The target was an NTF2 fold immunity protein domain-containing protein from Pseudomonadota: MFAKDVFICFMNEMYEWESYAIDIGLVDNIEKHRKIVKNIFNKYCTSKDRKRGKPNILSASAISNYDLSTQPIYNIEDKDKKLIIYTKQTNKAENNFRYTLILRNGKWLIDKKEISYDDGENWEKSIL

The starting binder was an antibody Fv, each chain numbered sequentially: VH: EVQLQESGPSLVKPSQTLSLTCSVTGDSIENDHANWIRKFPGNKLEYMGYISESGKTYYNPSLKSRISITRDTSKNQYYLQLNSVTTEDTATYYCARPDPNSFDQYWGQGTTLTVSS VL: DVLMTQTPLSLPVSLGDQASISCRSSQSYDPEDGDIEIEWYLQKPGQSPKLLIYKISNRASGVPDRFSGSGSGTDFTLKISRVEAEDLGVYYCFQDSLDSITFGAGTKLELK

Backbone model:
């Protein structure tokens, strides 16, 4: 499976989860949601401990953080065992995101997300 | 029911080139990843290298001057070439590929190669 | 080049014992960076290796819950809560990092 396909699958499954969490409520069903998100992260993401992010800390937004139609891919950089996917929001903020994928034992896994508020000049950690 | 099978000579002389084939049945190798691993006498495993779904290769640094991994998608086969072999290359050679739907690996049965005069 | 030092090399047990196998990497891994894949394999005589644990602590399909993996930094552990006859064989740790892909030397789990 190509790295881009892994990224798209992750974003689609997280989009579906986020829509579900908004529909039925996140806080009242927190452990059910944690199990769902943990399963998605185990499938598509590296094993690092995301202390301040999912699945440890859950959040959901009615305007999804995972909707590729509102933050389409505009660039992909291939660097051997790494691949970096760039997206840009179509809203007024026009924030840029980049997602680092790493090849591990024949599987592409999403490792981190970063955000730029200045059109790709400076990058900061972001929650995946 | 994906199956991998390694094939090649069982005996090679020192300084010669080892050439092994991994034949895959039950699925296409197009857009697939493949690993080569060997097991020495005494049960030590060594990861030799891979060819990725895009055709990029990784080689173990201890082998990188001697190893080549290639594929032919029309024949559904992977190839391992190891140049300038010595008796220390005596091992059982495996090919393996990841299951696309899990973290499991499909392994071949292995083929034993002896390097001897 | 990342070395995986596996201990013990031989582990004699009685059936029903708890067993613990250790693997230490020569490179320290920050768990918040997540740039290493740690796996455990079992190879029985006459068989190819089989995956037991992936991503440090996740059991592969069909692996009994008596197997567990843990670890961080440089130290990783495979535990078997109650050894059964089908668990005998050689256990290998495996790492995949940006720099290299390596196996540990193996631990032979055998009856006393």
């Amino acid at each position: 499976m190509f790295a881009k396909d892994v990224f798209i699958c992750f974003m689609n499954e997280m989009y579906e989860w986020e829509s579900y969490a908004i529909d039925i409520g996140l806080v009242d069903n927190i452990e059910k949601h944690r199990k769902i998100v943990k399963n998605i992260f185990n499938k598509y993401c590296t094993s690092k401990d995301r202390k301040r992010g999912k699945p440890n800390i859950l959040s959901a937004s009615a305007i999804s953080n995972y909707d590729l139609s509102t933050q389409p891919i505009y660039n992909i950089e291939d660097k051997d065992k790494k691949l970096i996917i760039y997206t840009k929001q179509t809203n007024k903020a026009e924030n840029n995101f980049r997602y680092t994928l790493i090849l591990r034992n024949g599987k592409w896994l999403i490792d981190k997300k970063e955000i730029s508020y200045d059109d790709g000049e400076n990058w900061e950690k972001s929650i995946l | 029911e994906v199956q991998l099978q390694e094939s090649g000579p069982s005996l090679v002389k020192p300084s010669q080139t080892l050439s092994l084939t991994c034949s895959v049945t039950g699925d296409s190798i197009e857009n697939d990843h493949a690993n080569w691993i060997r097991k020495f006498p005494g049960n030590k495993l060594e990861y030799m290298g891979y060819i990725s779904e895009s055709g990029k290769t990784y080689y173990n640094p201890s082998l990188k001057s001697r190893i080549s991994i290639t594929r032919d998608t029309s024949k559904n086969q992977y190839y391992l070439q190891l140049n300038s072999v010595t008796t220390e290359d005596t091992a059982t050679y495996y090919c393996a590929r990841p299951d696309p739907n899990s973290f499991d690996q499909y392994w071949g049965q292995g083929t034993t190669l002896t390097v001897s005069s | 080049d990342v070395l995986m030092t596996q201990t013990p090399l031989s582990l004699p047990v009685s059936l029903g014992d708890q067993a613990s196998i250790s693997c230490r990497s020569s490179q320290s891994y920050d768990p918040e960076d997540g740039d290493i894949e740690i796996e455990w394999y079992l190879q029985k005589p006459g068989q190819s290796p089989k995956l037991l644990i992936y991503k440090i602590s996740n059991r592969a399909s069909g692996v009994p819950d008596r197997f567990s993996g843990s670890g961080s930094g440089t130290d990783f552990t495979l535990k078997i809560s109650r050894v059964e006859a089908e668990d005998l064989g050689v256990y290998y740790c495996f790492q995949d990092s940006l720099d290299s892909i390596t196996f540990g030397a193996g631990t032979k789990l055998e009856l006393k």

The site spanned target loops, strands and a short stretch of helix. The heavy chain met target F2, D78, L103, G106 and K107, the light chain reached K51, K81, K82 and R104, and both hydrogen-bonded to N105. All structures and binding effects here are computed estimates that await experimental testing.

## Design 1: light-chain E32D + L98Y

Light-chain E32 formed a salt bridge with target K51, and light-chain L98 rested against target K82. With both edited, predicted affinity fell far below the start. No reliable complex emerged, leaving the shorter acid and the bulkier ring both under suspicion.

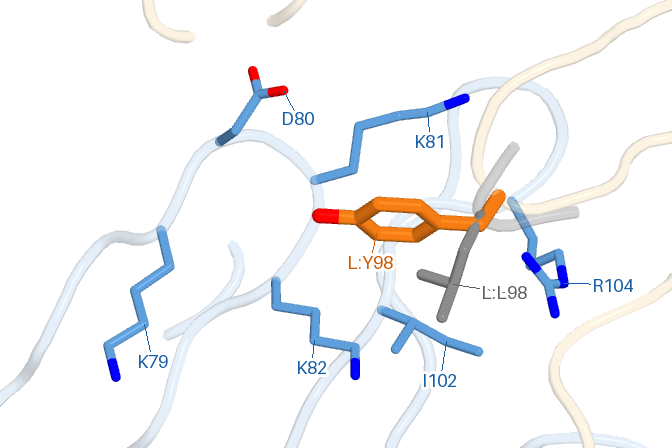
Light-chain L98Y near target K81, K82, I102 and R104, with the old side chain gray, the new one orange and target residues blue. Throughout, dashed lines are the polar contacts of just the one model drawn; the text follows the consensus of the predictions, so the two can differ.

## Design 2: heavy-chain A34L + light-chain E32D

Heavy-chain A34 had no consistent target contact, while light-chain E32 paired with target K51. Computed binding stayed about level, and the edits were dropped. L34 made no lasting contact either, and D32 gave up K51 for a hydrogen bond from its backbone to target K48. The K51 salt bridge therefore seemed dispensable.

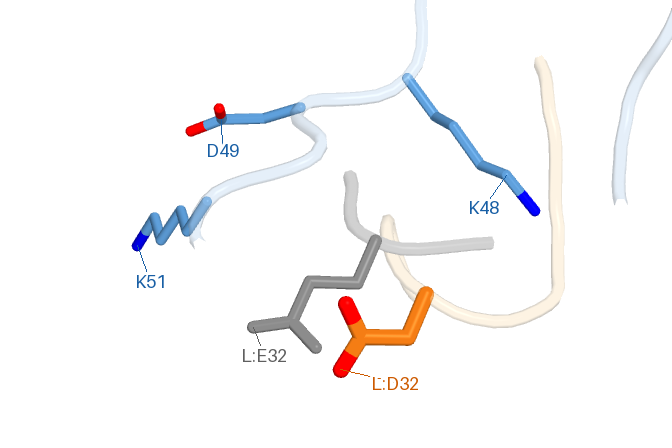
Light-chain E32D near target K48, D49 and K51.

## Design 3: light-chain E37T + L98Y

In the light chain, E37 lay against target R104 and L98 against target K82. The predicted effect of replacing them was strongly negative, with no dependable binding geometry. Tyrosine 98, common to both steep declines, may have fitted poorly among the long basic side chains, although removing an acid beside R104 could also have hurt.

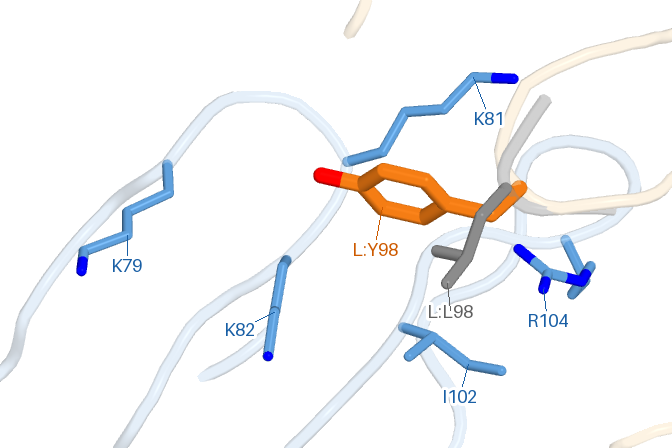
Light-chain L98Y near target K79, K81, K82, I102 and R104.

## Design 4: light-chain L98E

This edit alone replaced the leucine touching target K82. Predicted affinity rose sharply, making this the best design so far, and L98E was carried forward. The glutamate only brushed target K81, K82 and R104, and light-chain contacts with target T46 and N42 were lost. Charge attraction, which works without tight packing, probably explained the gain: neither leucine nor tyrosine could complement this positive cluster.

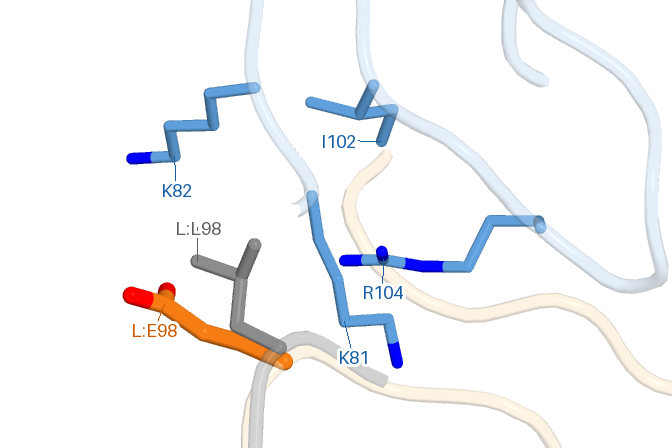
Light-chain L98E near target K81, K82, I102 and R104.

## Design 5: heavy-chain N31G

Heavy-chain N31 leaned on target F2 and shared a backbone-to-backbone hydrogen bond with target M1. The design scored about even with the best design so far, so asparagine stayed. Glycine lost F2 but kept the M1 bond, which needs no side chain, suggesting that the F2 contact contributed little here.

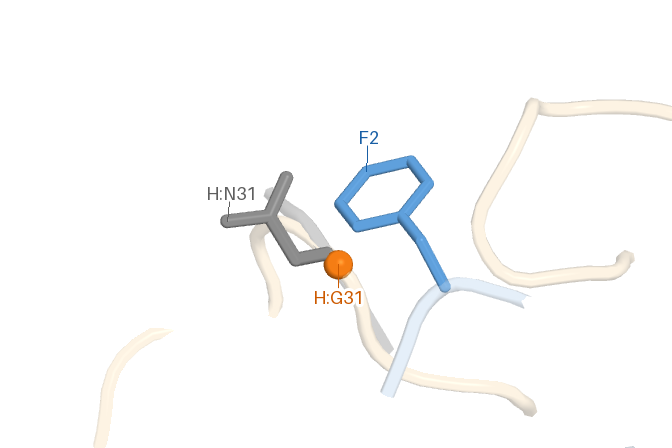
Heavy-chain N31G beside target F2.

## Design 6: heavy-chain S102P + light-chain E39D

The backbone of heavy-chain S102 hydrogen-bonded to target K107, and light-chain E39 both touched and hydrogen-bonded to target N105. Computed binding went down steeply, and the complex could not be modelled with confidence. Proline constrains the backbone and lacks an amide hydrogen, while aspartate might fall short of N105. Either could have been responsible.

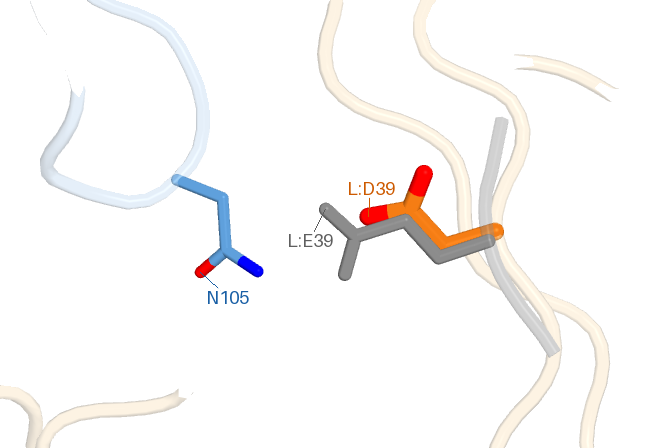
Light-chain E39D beside target N105, with the variant laid onto the earlier design's pose.

## Design 7: heavy-chain D32S + light-chain E32D

Heavy-chain D32 had no regular partner on the target, and light-chain E32 was paired with target K51. The predicted effect was positive, and both edits entered the best design so far.

Heavy-chain S32 still made no stable contact, but the light-chain loop engaged differently. The backbones of its D32 and D33 bonded to target K82 and R104, and its D35 gained target T46 and S47, while backbone bonds to target M1 and D49 disappeared. This rearrangement may have helped, but neither edit could be credited alone, and E32D had brought no gain in design 2.

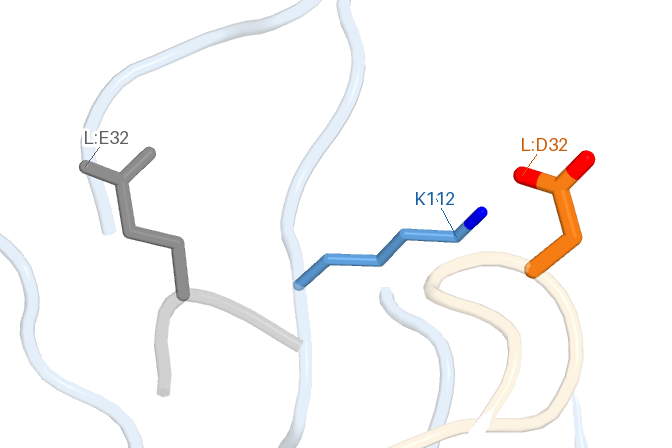
Light-chain E32D near target K112, with the old binder laid onto the new pose.

## Design 8: heavy-chain P100K + light-chain D32E

Heavy-chain P100 grazed target K107, and light-chain D32 bonded to target K82 through its backbone. Predicted affinity was essentially unchanged, and neither edit was retained. K100 only skimmed target M1 and K107, while E32 kept the K82 bond. Since that bond used the backbone, the length of the acid probably mattered little.

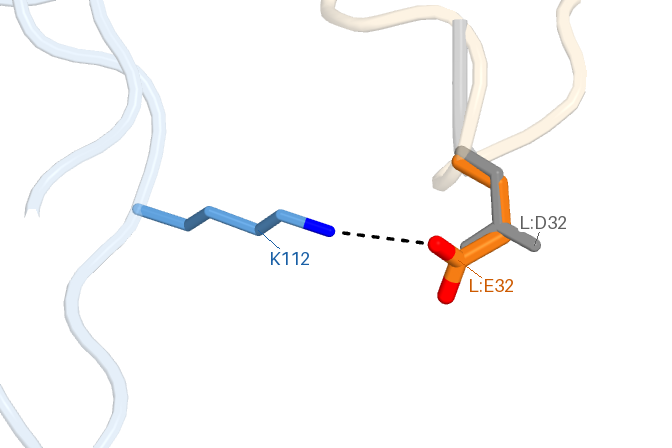
Light-chain D32E near target K112.

## Design 9: heavy-chain Y50Q + light-chain N58Y

Heavy-chain Y50 lay against target L103, while light-chain N58 had only marginal contact with target N42. The pair scored far below the best design so far and yielded no trustworthy pose. Glutamine may have been a poor substitute for an aromatic face against leucine, or the new tyrosine may have crowded the helix carrying N42.

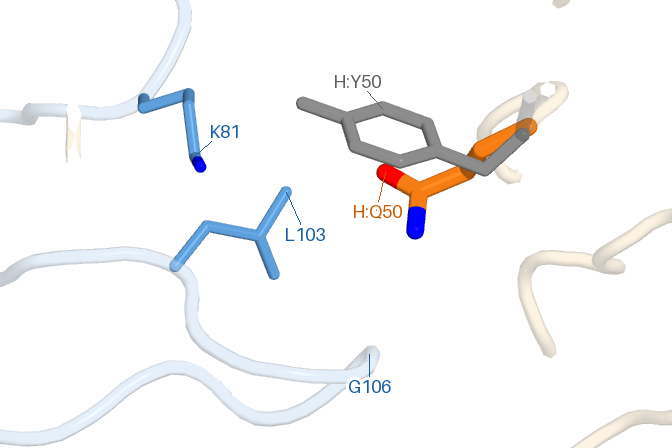
Heavy-chain Y50Q near target K81, L103 and G106, with the variant laid onto the earlier design's pose.

## Design 10: heavy-chain H33F + E53D

In the heavy chain, H33 covered target G106, and E53 touched target F2 and hydrogen-bonded to target W108. Computed binding went down, and the edits were discarded. F33 kept G106 and added target L103, whereas D53 kept F2 but lost the W108 bond. The extra packing may have failed to repay that loss, though the edits were not tested separately.

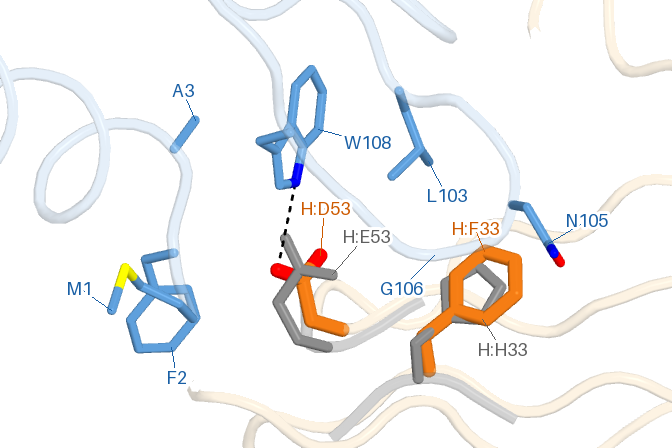
Heavy-chain H33F + E53D near target F2, L103, G106 and W108.

## Design 11: heavy-chain Q105L

Heavy-chain Q105 had hydrogen-bonded to target N105 at the start, but by now only brushed it. Predicted affinity fell sharply on this edit alone. Leucine brushed N105 too, so local contacts did not explain the drop. Farther away, the light-chain contacts with target K82, R104 and T46 gained in design 7 vanished, though others formed with L103 and D49. Glutamine may have supported the fit indirectly.

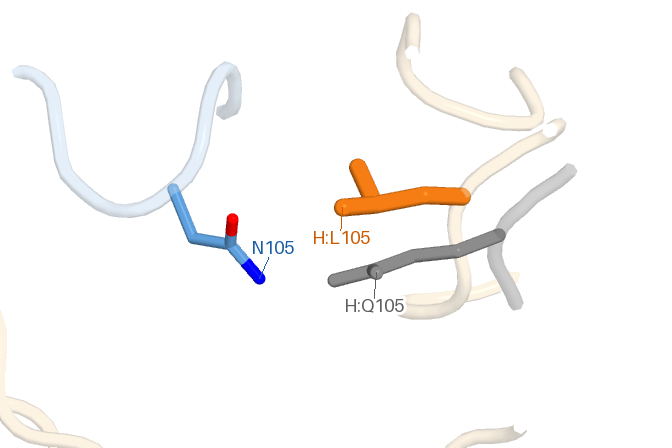
Heavy-chain Q105L beside target N105.

## Design 12: heavy-chain N101Y + light-chain P31E

Heavy-chain N101 was at the fringe of target K107, and light-chain P31 at the fringe of target D111. Computed binding went up, and both edits were carried into the best design so far.

Y101 settled against target M1. Light-chain E31 bonded through its backbone to target K48 and through its side chain to the backbone of target K51. Its neighbors D32 and D33 lost their backbone bonds, but D32 and D35 gained salt bridges to target K125 and R104, respectively. Replacing proline may have freed the acidic loop to meet these bases, although the tyrosine could share the credit.

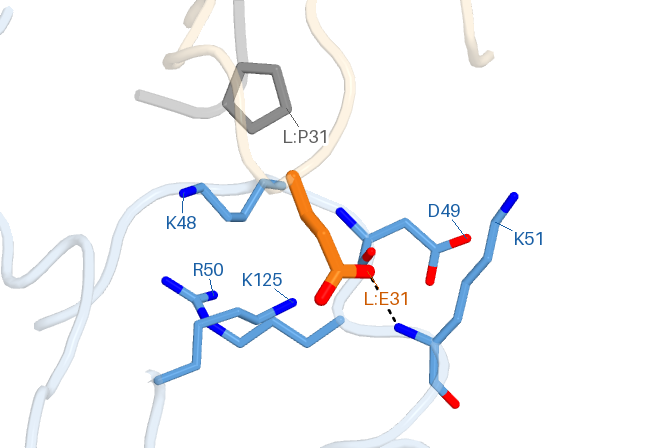
Light-chain P31E near target K48, R50, K51 and K125, with the old binder laid onto the new pose.

## Design 13: light-chain E31A + D32T

Light-chain E31 held target K48 and K51, and light-chain D32 paired with target K125. The predicted effect was negative, so both acids stayed. Neither replacement kept a lasting contact, and light-chain D35 and E37 lost their bonds to target R104 and S47. The two acids together probably helped position the loop.

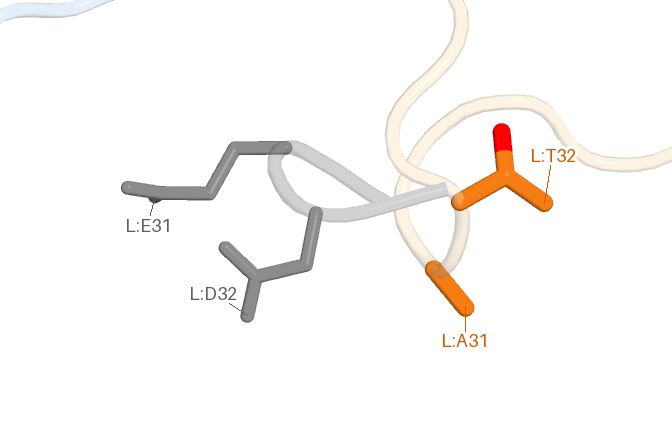
Light-chain E31A + D32T, with the old binder laid onto the new pose and no target residue close enough to draw.

## Design 14: heavy-chain N31E + light-chain D35Y

Heavy-chain N31 touched target F2. Light-chain D35 contacted target T46 and I102 and held R104 by a salt bridge and a backbone bond, despite the like charge of target D111 nearby. Predicted affinity fell a long way. Heavy-chain E31 lost F2, and Y35 retained only I102. Because N31G had shed F2 at little cost, losing the R104 pairing was the likelier cause, though a penalty from the new glutamate remained possible.

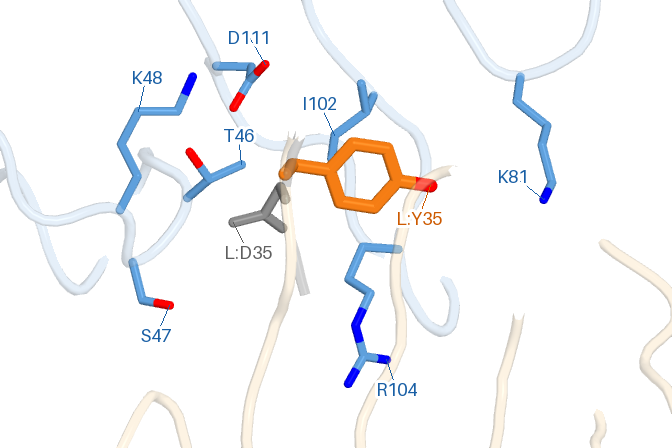
Light-chain D35Y near target T46, I102, R104 and D111.

## The resulting design

Design 12 was the best overall, with a confidently modelled interface and predicted affinity far above the start. It carried heavy-chain D32S + N101Y and light-chain P31E + E32D + L98E: VH: EVQLQESGPSLVKPSQTLSLTCSVTGDSIENSHANWIRKFPGNKLEYMGYISESGKTYYNPSLKSRISITRDTSKNQYYLQLNSVTTEDTATYYCARPDPYSFDQYWGQGTTLTVSS VL: DVLMTQTPLSLPVSLGDQASISCRSSQSYDEDDGDIEIEWYLQKPGQSPKLLIYKISNRASGVPDRFSGSGSGTDFTLKISRVEAEDLGVYYCFQDSEDSITFGAGTKLELK

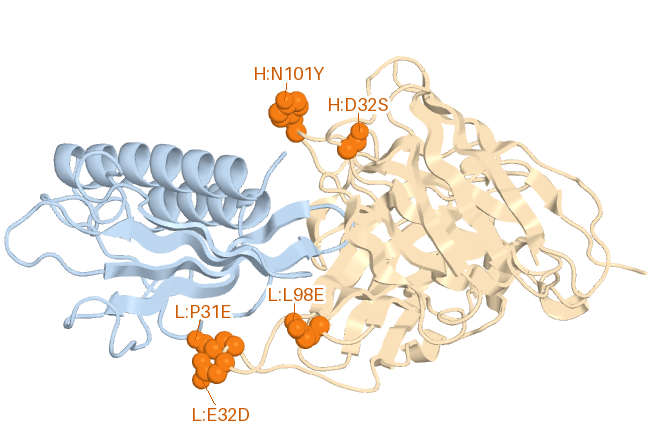
The final complex, with the target pale blue, the binder pale orange and side chains that differ from the start as orange spheres.

## What the target wanted

The predictions favored an acidic light chain facing the target's lysines and arginine. The clearest case was glutamate at light-chain 98, which ultimately formed salt bridges with target K82 and R104. Also favored were light-chain D35 for R104, glutamate at 31 for the K48–K51 loop, and an acid at 32 near K125. Light-chain E37 gripped target S47, while E39, Y41 and D96 supplied hydrogen bonds around target N105.

In the heavy chain, the models favored keeping aromatic Y50 against target L103, H33 over G106, the long E53 for W108, and the backbone bonds from D99 and S102 to K107. Y101 added packing against M1, and glutamine at 105 was much preferred to leucine despite little direct contact.

The predictions argued against that leucine and, less certainly because the edits came in pairs, against tyrosine at light-chain 35, 58 or 98, neutral residues at light-chain 31, 32 or 37, shorter acids at light-chain 39 or heavy-chain 53, and proline at heavy-chain 102.